Antibody Fv variants against a DUF1488 domain-containing protein

The target was a DUF1488 domain-containing protein from Gammaproteobacteria: MNQAILFNDDLHFNKQHDAWSFTGQVSGQKITIYFHSMQLKQLAEIDNYTKYDLEEITELWLEKNEPEDNEIHIEMR

The starting Fv, with heavy (HC) and light (LC) chains each numbered sequentially: VH: QVQLQESGPGLVKPSQTLSLTCSFSGFLLLKDLLTLGWIRQPSGKGLEWLAHIDKYRKKNYNPSLKSRLTISKDTSKNQVSLKITSVTAADTAVYFCARIYSNKLFIGSWGQGTLVTVSS VL: DIQMTQSTSSLSASVGDRVTITCRASQSIGNNLNWYQQKPGKAVKLLIYWASTLQSGVPSRFSGSGSGTDYTLTISSLQQEDFATYFCQQYLNNRITFGQGTKLEIK

Here is the predicted structure of the unmutated complex.
Amino acid sequence: MNQAILFNDDLHFNKQHDAWSFTGQVSGQKITIYFHSMQLKQLAEIDNYTKYDLEEITELWLEKNEPEDNEIHIEMR
Amino acid sequence: QVQLQESGPGLVKPSQTLSLTCSFSGFLLLKDLLTLGWIRQPSGKGLEWLAHIDKYRKKNYNPSLKSRLTISKDTSKNQVSLKITSVTAADTAVYFCARIYSNKLFIGSWGQGTLVTVSS
Amino acid sequence: DIQMTQSTSSLSASVGDRVTITCRASQSIGNNLNWYQQKPGKAVKLLIYWASTLQSGVPSRFSGSGSGTDYTLTISSLQQEDFATYFCQQYLNNRITFGQGTKLEIK
């Protein structure tokens, strides 16, 4: 299907948005993804397997939604 | 990290149904997203993929064994199960539960395995 | 179905040697080739995915190469803890097949 995002290896906690964040490329555009989650905010570090889960969550979001202003905001527990 | 632990009967008689359960635990953001599967290894032999079930509960089976296999996932119990009907000695193997990253096309985590012996 | 062939079932080498393990697919699989390490009493470990990408936490002496049908896993300087069986694996069309395995024995 149309999973047209290429993720960068830049997952970090973004203090300004109070959210874990990484970037990816969608149709040649750099898109920033923010994960708004109390579960994630409890973590000091995110391992690679959790990162792979966040990438899959982003791909599912893109199946039904389009980024606005080169940003994706995902609400989750 | 997802932790996986297999549970099985140890010994099964020929022609019976082999039932396996895998419990998964650990940090789980969206346990409904987990793609889980089963791989086996007969003694002194290679690895053989049996089945996996994805986030849409779509089931994928090894075609050579499909008629004998049933996989199911119960996220309320944190379990994935496999049944193999009409077992023979050829089904004697170590059975591994696996967490599969279907969007990455690899197996990320494996259980320690459980030995099942089919013998009279 | 796609057959994966590891032509060498067993191979012996000394600590410090460069070791190469090969894997061949019965048809083109692009970069959809992964390598796993199996040690007695331990969980199977992913080493390399997408033919050449090193999994986090895997020592840099491991590398993968190849595309199409022919792939290699290389250990640049063999260590004692590398005694294990190595499997290649493909995952096209929601089906998974493994090579037969190559057992690496350290002299």

All structures and outcomes here were predicted by computation, and none was measured.

The first trial, HC L33M + LC Q55E, left predicted binding about the same. HC M33 lay against target L60, as the leucine had. LC E55 gave up a hydrogen bond to target Y49 but bonded to target N48 and Y52, possibly an even trade. The starting design remained the parent sequence.

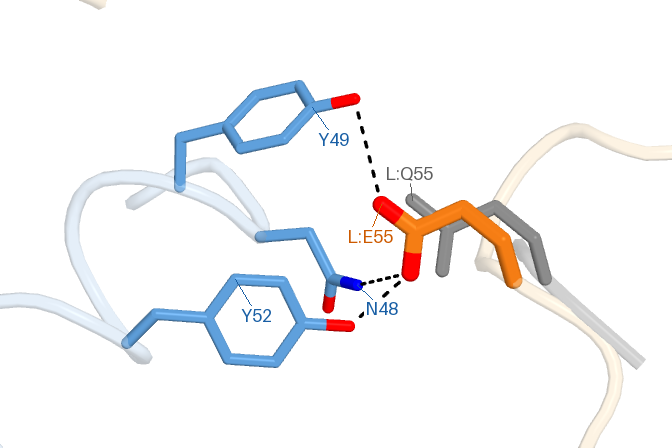
LC Q55E near target N48, Y49 and Y52, with the old side chain gray, the new one orange and target residues blue. The close-ups each come from a single predicted structure, whose polar contacts are dashed; the text goes by what most predictions agree on, which may be fewer bonds.

With HC R99Q + HC K104N, predicted binding was weaker. HC R99 had formed a salt bridge with target D53, while HC K104 had paired with target E55 and rested on target Y52. Neither replacement could be placed reliably. Removing positive charges opposite an acidic helix was a plausible cause, though the cost could not be divided between the changes.

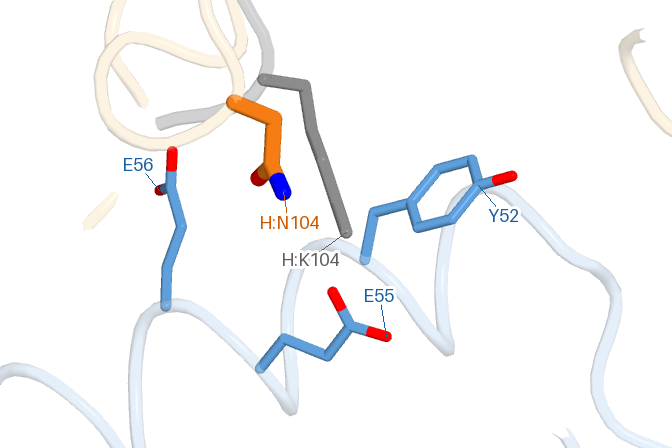
HC K104N beside target Y52, E55 and E56.

HC L28I + HC K31R was predicted to bind more tightly and became the parent sequence. HC L28 had only grazed target Q39, whereas I28 made a backbone hydrogen bond to it. HC R31 came near target R77, a meeting of like charges with no obvious benefit, where the lysine had made no lasting contact. HC L33 also shifted from target L60 to D53 and E56. The loop may have settled into a better fit, but neither change was tested alone.

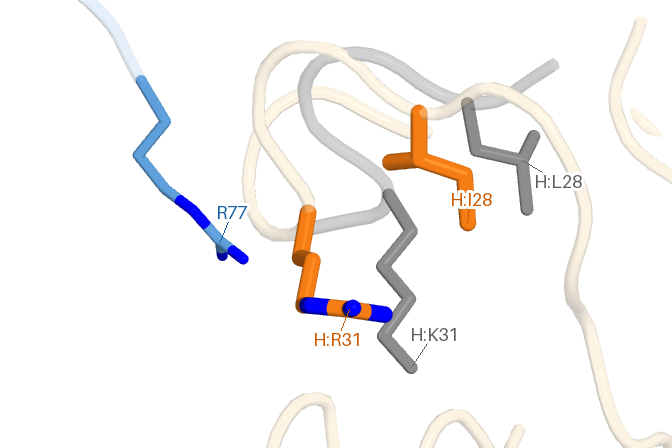
HC L28I + HC K31R, shown with target R77.

The modelled interaction got weaker with HC S102Y. The serine had just brushed target E56, and the tyrosine gained a backbone hydrogen bond to it, but LC Q55 stopped packing against target Y49. Accommodating the large ring may have disturbed the neighboring interface.

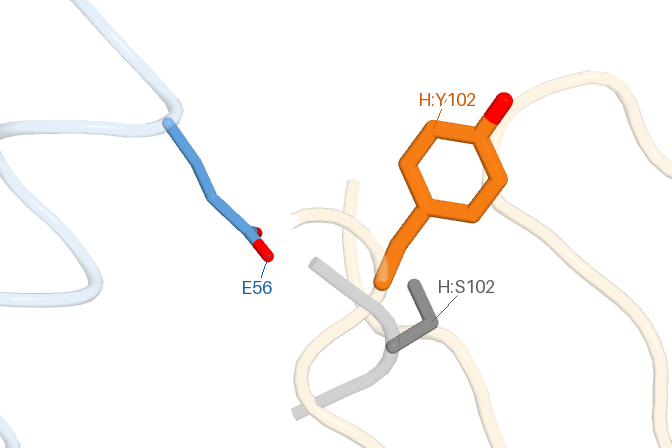
HC S102Y next to target E56.

HC R99L was predicted to destabilize the complex severely. The salt bridge to target D53 disappeared, and leucine found no stable contact in its place. Renewed packing between HC K55 and target L60 did not compensate. This single change suggested that target D53 needed a positive partner, a role that a hydrocarbon side chain cannot fill.

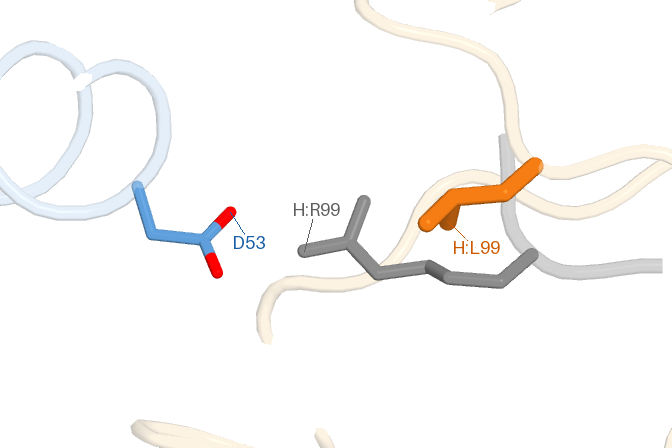
HC R99L opposite target D53.

HC Y101F made predicted binding stronger and was carried into the parent sequence. Both rings sat against target Y49 and Y52, and HC K55 regained its contact with target L60. Phenylalanine lacks only the hydroxyl, so one reading was that this site favored an aromatic ring without a polar group, which is costly to remove from water unless it finds a good partner.

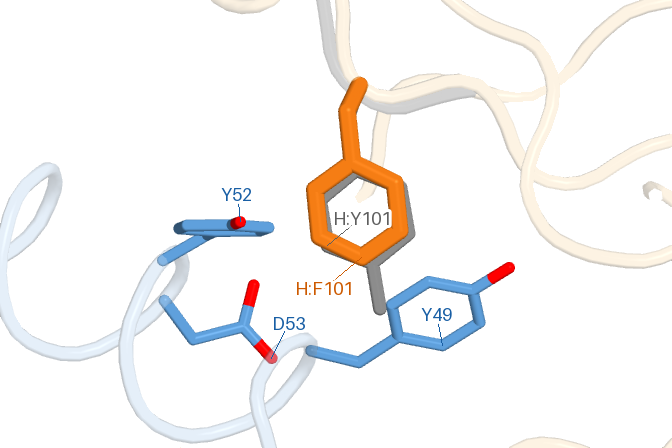
HC Y101F among target Y49, Y52 and D53.

After HC L105Q, the modelled interaction was essentially unchanged, and the parent sequence kept its leucine. Neither residue engaged the target consistently, which probably explained why a polar side chain could replace a hydrophobic one here.

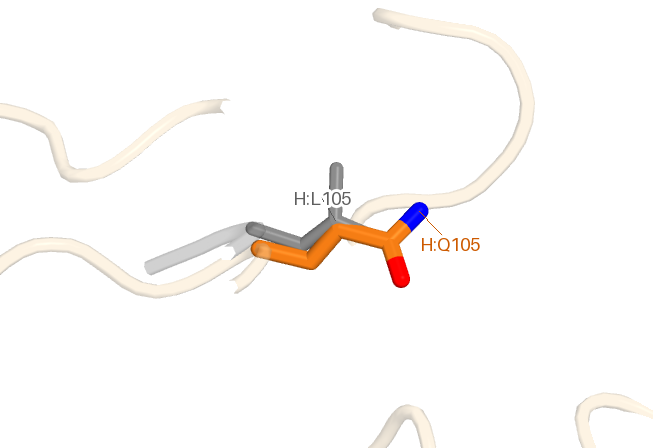
HC L105Q, with no target residue near enough to be drawn.

The variant HC F27H + HC F101L was expected to be a much weaker binder. HC F27 had leaned on target Q39 and L43, and HC F101 on target Y49 and Y52. The positions of both new side chains were uncertain. Histidine is more polar than phenylalanine and leucine lacks its flat face, so either could have spoiled the packing.

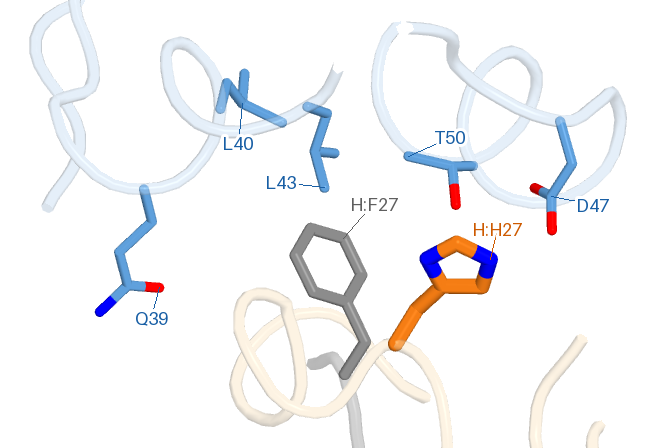
HC F27H with target Q39, L40, L43, D47 and T50.

HC F27Y + HC L33Y weakened predicted binding. HC Y27 preserved the contacts with target Q39 and L43, but HC Y33 moved to target L60, leaving the leucine's site on D53, E56 and I57. HC L29 lost target I57, and both it and HC L30 picked up target D53. The loop seemed to have traded hydrophobic contact for a more acidic surface, although neither tyrosine could be singled out.

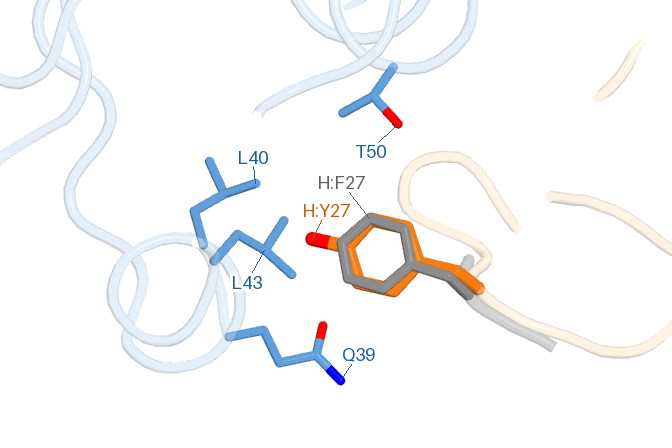
HC F27Y with target Q39, L40, L43 and T50.

The charge reversal HC K55E was predicted to bind more weakly. Lysine had formed a salt bridge with target E56 and lain along E56 and L60. Glutamate lost these contacts and put a negative charge beside target E56, presumably turning attraction into repulsion.

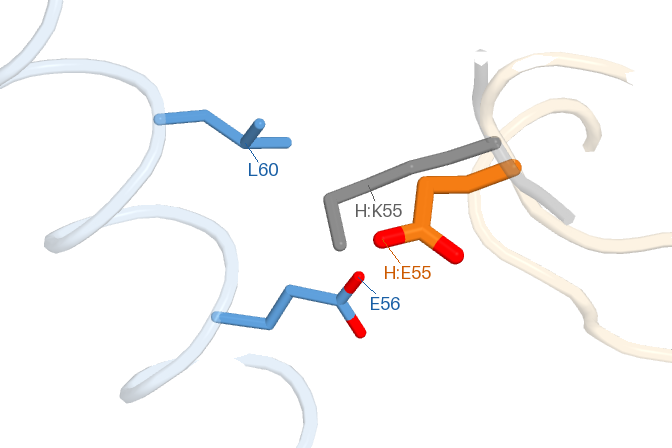
HC K55E facing target E56 and L60.

With HC R99H, the modelled interaction got weaker. Histidine held no persistent contact where arginine had bridged to target D53. Being shorter and mostly uncharged at neutral pH, it probably lacked both the reach and the charge, much as leucine had.

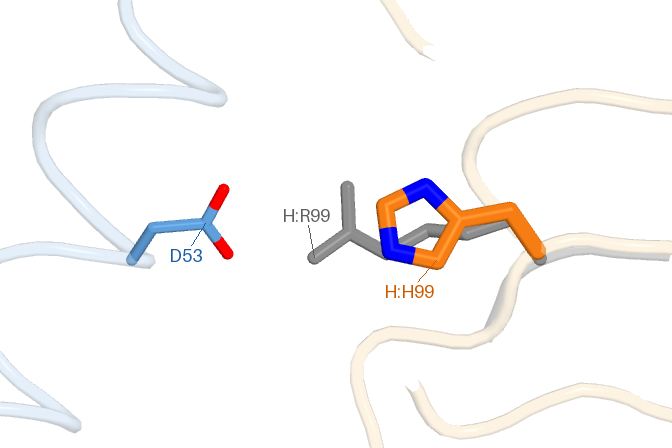
HC R99H opposite target D53.

HC I28F + LC Q55M was predicted to destabilize the complex. HC F28 retained the backbone hydrogen bond to target Q39. LC M55 still touched target Y49 but lost the hydrogen bond that glutamine had made to it. That loss offered one explanation, though the added bulk at HC position 28 could also have mattered.

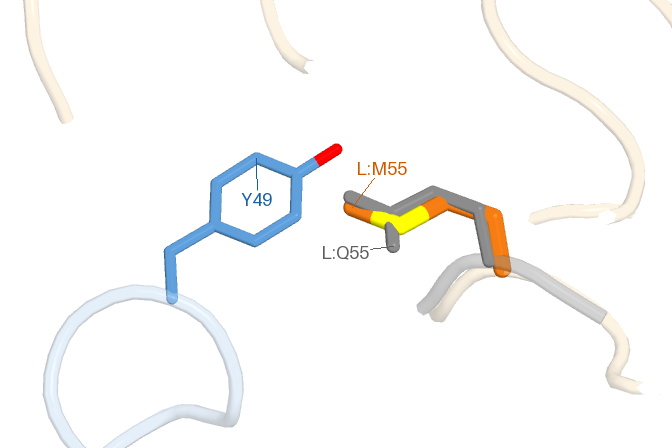
LC Q55M beside target Y49.

Predicted binding was weaker for HC F106I. Phenylalanine had nestled against target Y49 and Y52, which isoleucine hardly reached. LC Y49 and LC W50 also lost their packing against target Y52, suggesting that the ring had supported an aromatic cluster involving both antibody chains.

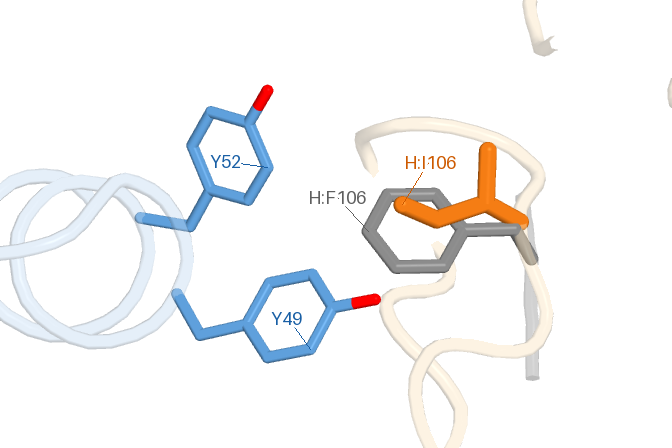
HC F106I near target Y49 and Y52.

HC I28F + HC F101Y was predicted to bind far more weakly. The contacts did not explain this, since the backbone bond to target Q39 and the ring packing against target Y49 and Y52 all survived. Restoring tyrosine undid an earlier gain, and the size of the drop hinted that HC F28 added a cost, but I28F was never tried alone.

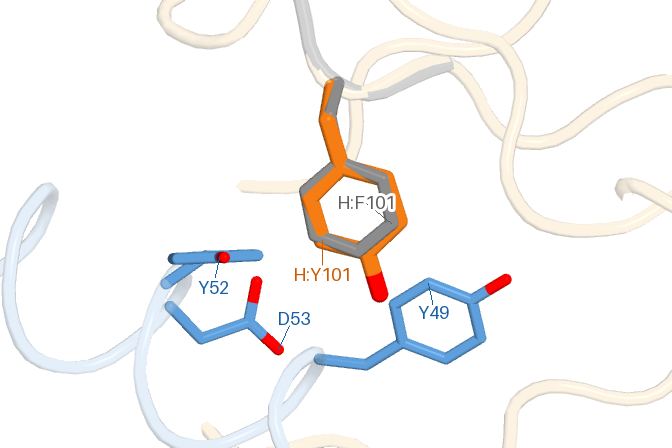
HC F101Y among target Y49, Y52 and D53.

HC L29F + HC L30I was expected to be a weaker binder. HC F29 kept target L40 and I57 but exchanged L54 for Q39 and M76. HC position 30 moved from target I57 to D53, while HC L33 lost target D53 and E56. Both replacements were hydrophobic, so shape seemed to matter in this stretch as well as greasiness.

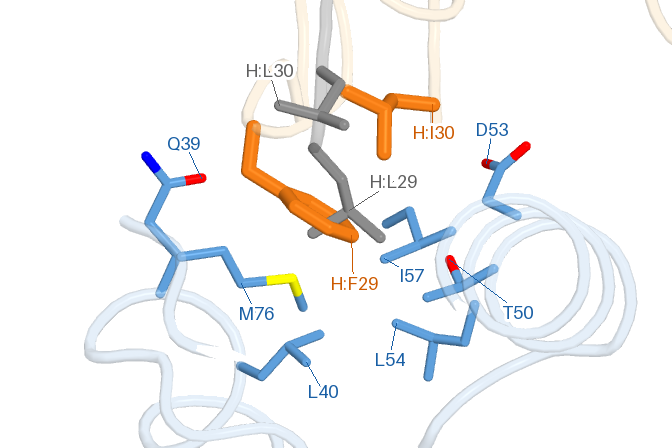
HC L29F + HC L30I with target Q39, L40, T50, D53, L54, I57 and M76.

The modelled interaction became much weaker with HC L29S. Leucine had fitted against target L40, L54 and I57, whereas serine merely skimmed target Q39, M76 and R77. HC F27 also lost target L43, and HC L33 lost target D53. The small polar residue probably left a hydrophobic patch uncovered and deprived the loop of an anchor.

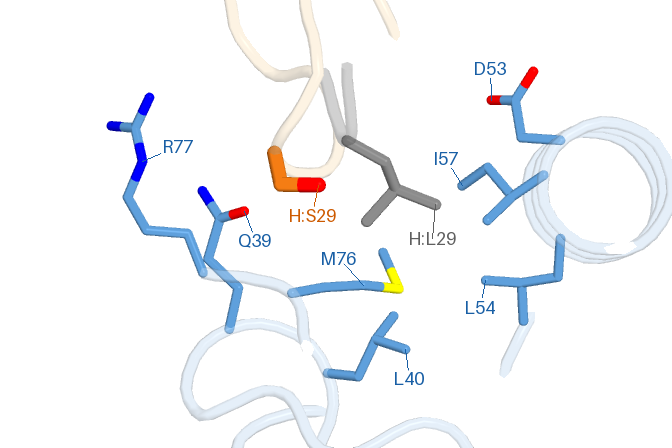
HC L29S with target Q39, L40, D53, L54, I57, M76 and R77.

The best design overall carried HC L28I + HC K31R + HC Y101F. It was predicted to bind far more tightly than the start, with moderate confidence in the modelled interface.

Its sequence was: VH: QVQLQESGPGLVKPSQTLSLTCSFSGFILLRDLLTLGWIRQPSGKGLEWLAHIDKYRKKNYNPSLKSRLTISKDTSKNQVSLKITSVTAADTAVYFCARIFSNKLFIGSWGQGTLVTVSS VL: DIQMTQSTSSLSASVGDRVTITCRASQSIGNNLNWYQQKPGKAVKLLIYWASTLQSGVPSRFSGSGSGTDYTLTISSLQQEDFATYFCQQYLNNRITFGQGTKLEIK

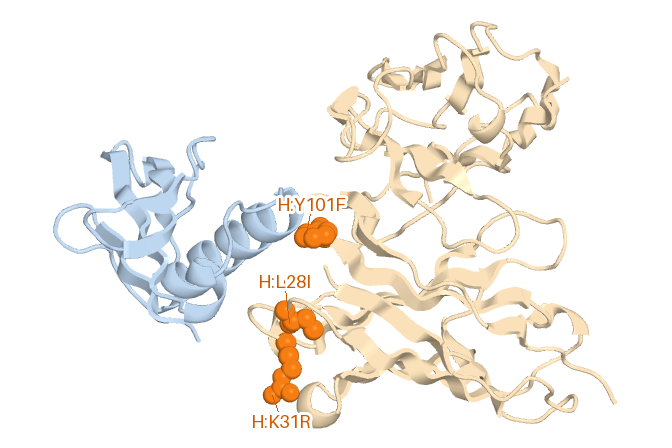
The whole final complex, with the target pale blue, the binder pale orange and the side chains of HC L28I + HC K31R + HC Y101F as orange spheres.

Overall, the predictions favored close hydrophobic fit combined with positive charges facing the target's acidic helix. In the first HC loop, that meant leucine at 29 against target L40, L54 and I57, supported by HC F27, L30 and L33, with HC I28 and R31 favored as a pair. Target Y49 and Y52 were best served by phenylalanines at HC 101 and 106, alongside LC Y49, LC W50 and perhaps a hydrogen-bonding residue at LC 55. HC R99 and K55 supplied the charges for target D53 and E56, while the case for HC K104 opposite target E55 rested on a paired change. HC 105 tolerated glutamine. The predictions argued against neutralizing or reversing those charges, putting a small polar residue at HC 29, removing the ring at HC 106, or adding a hydroxyl at HC 101 or bulk at HC 102. Variants with new aromatic rings at HC 28, 29 or 33 also fared worse, though each carried another change.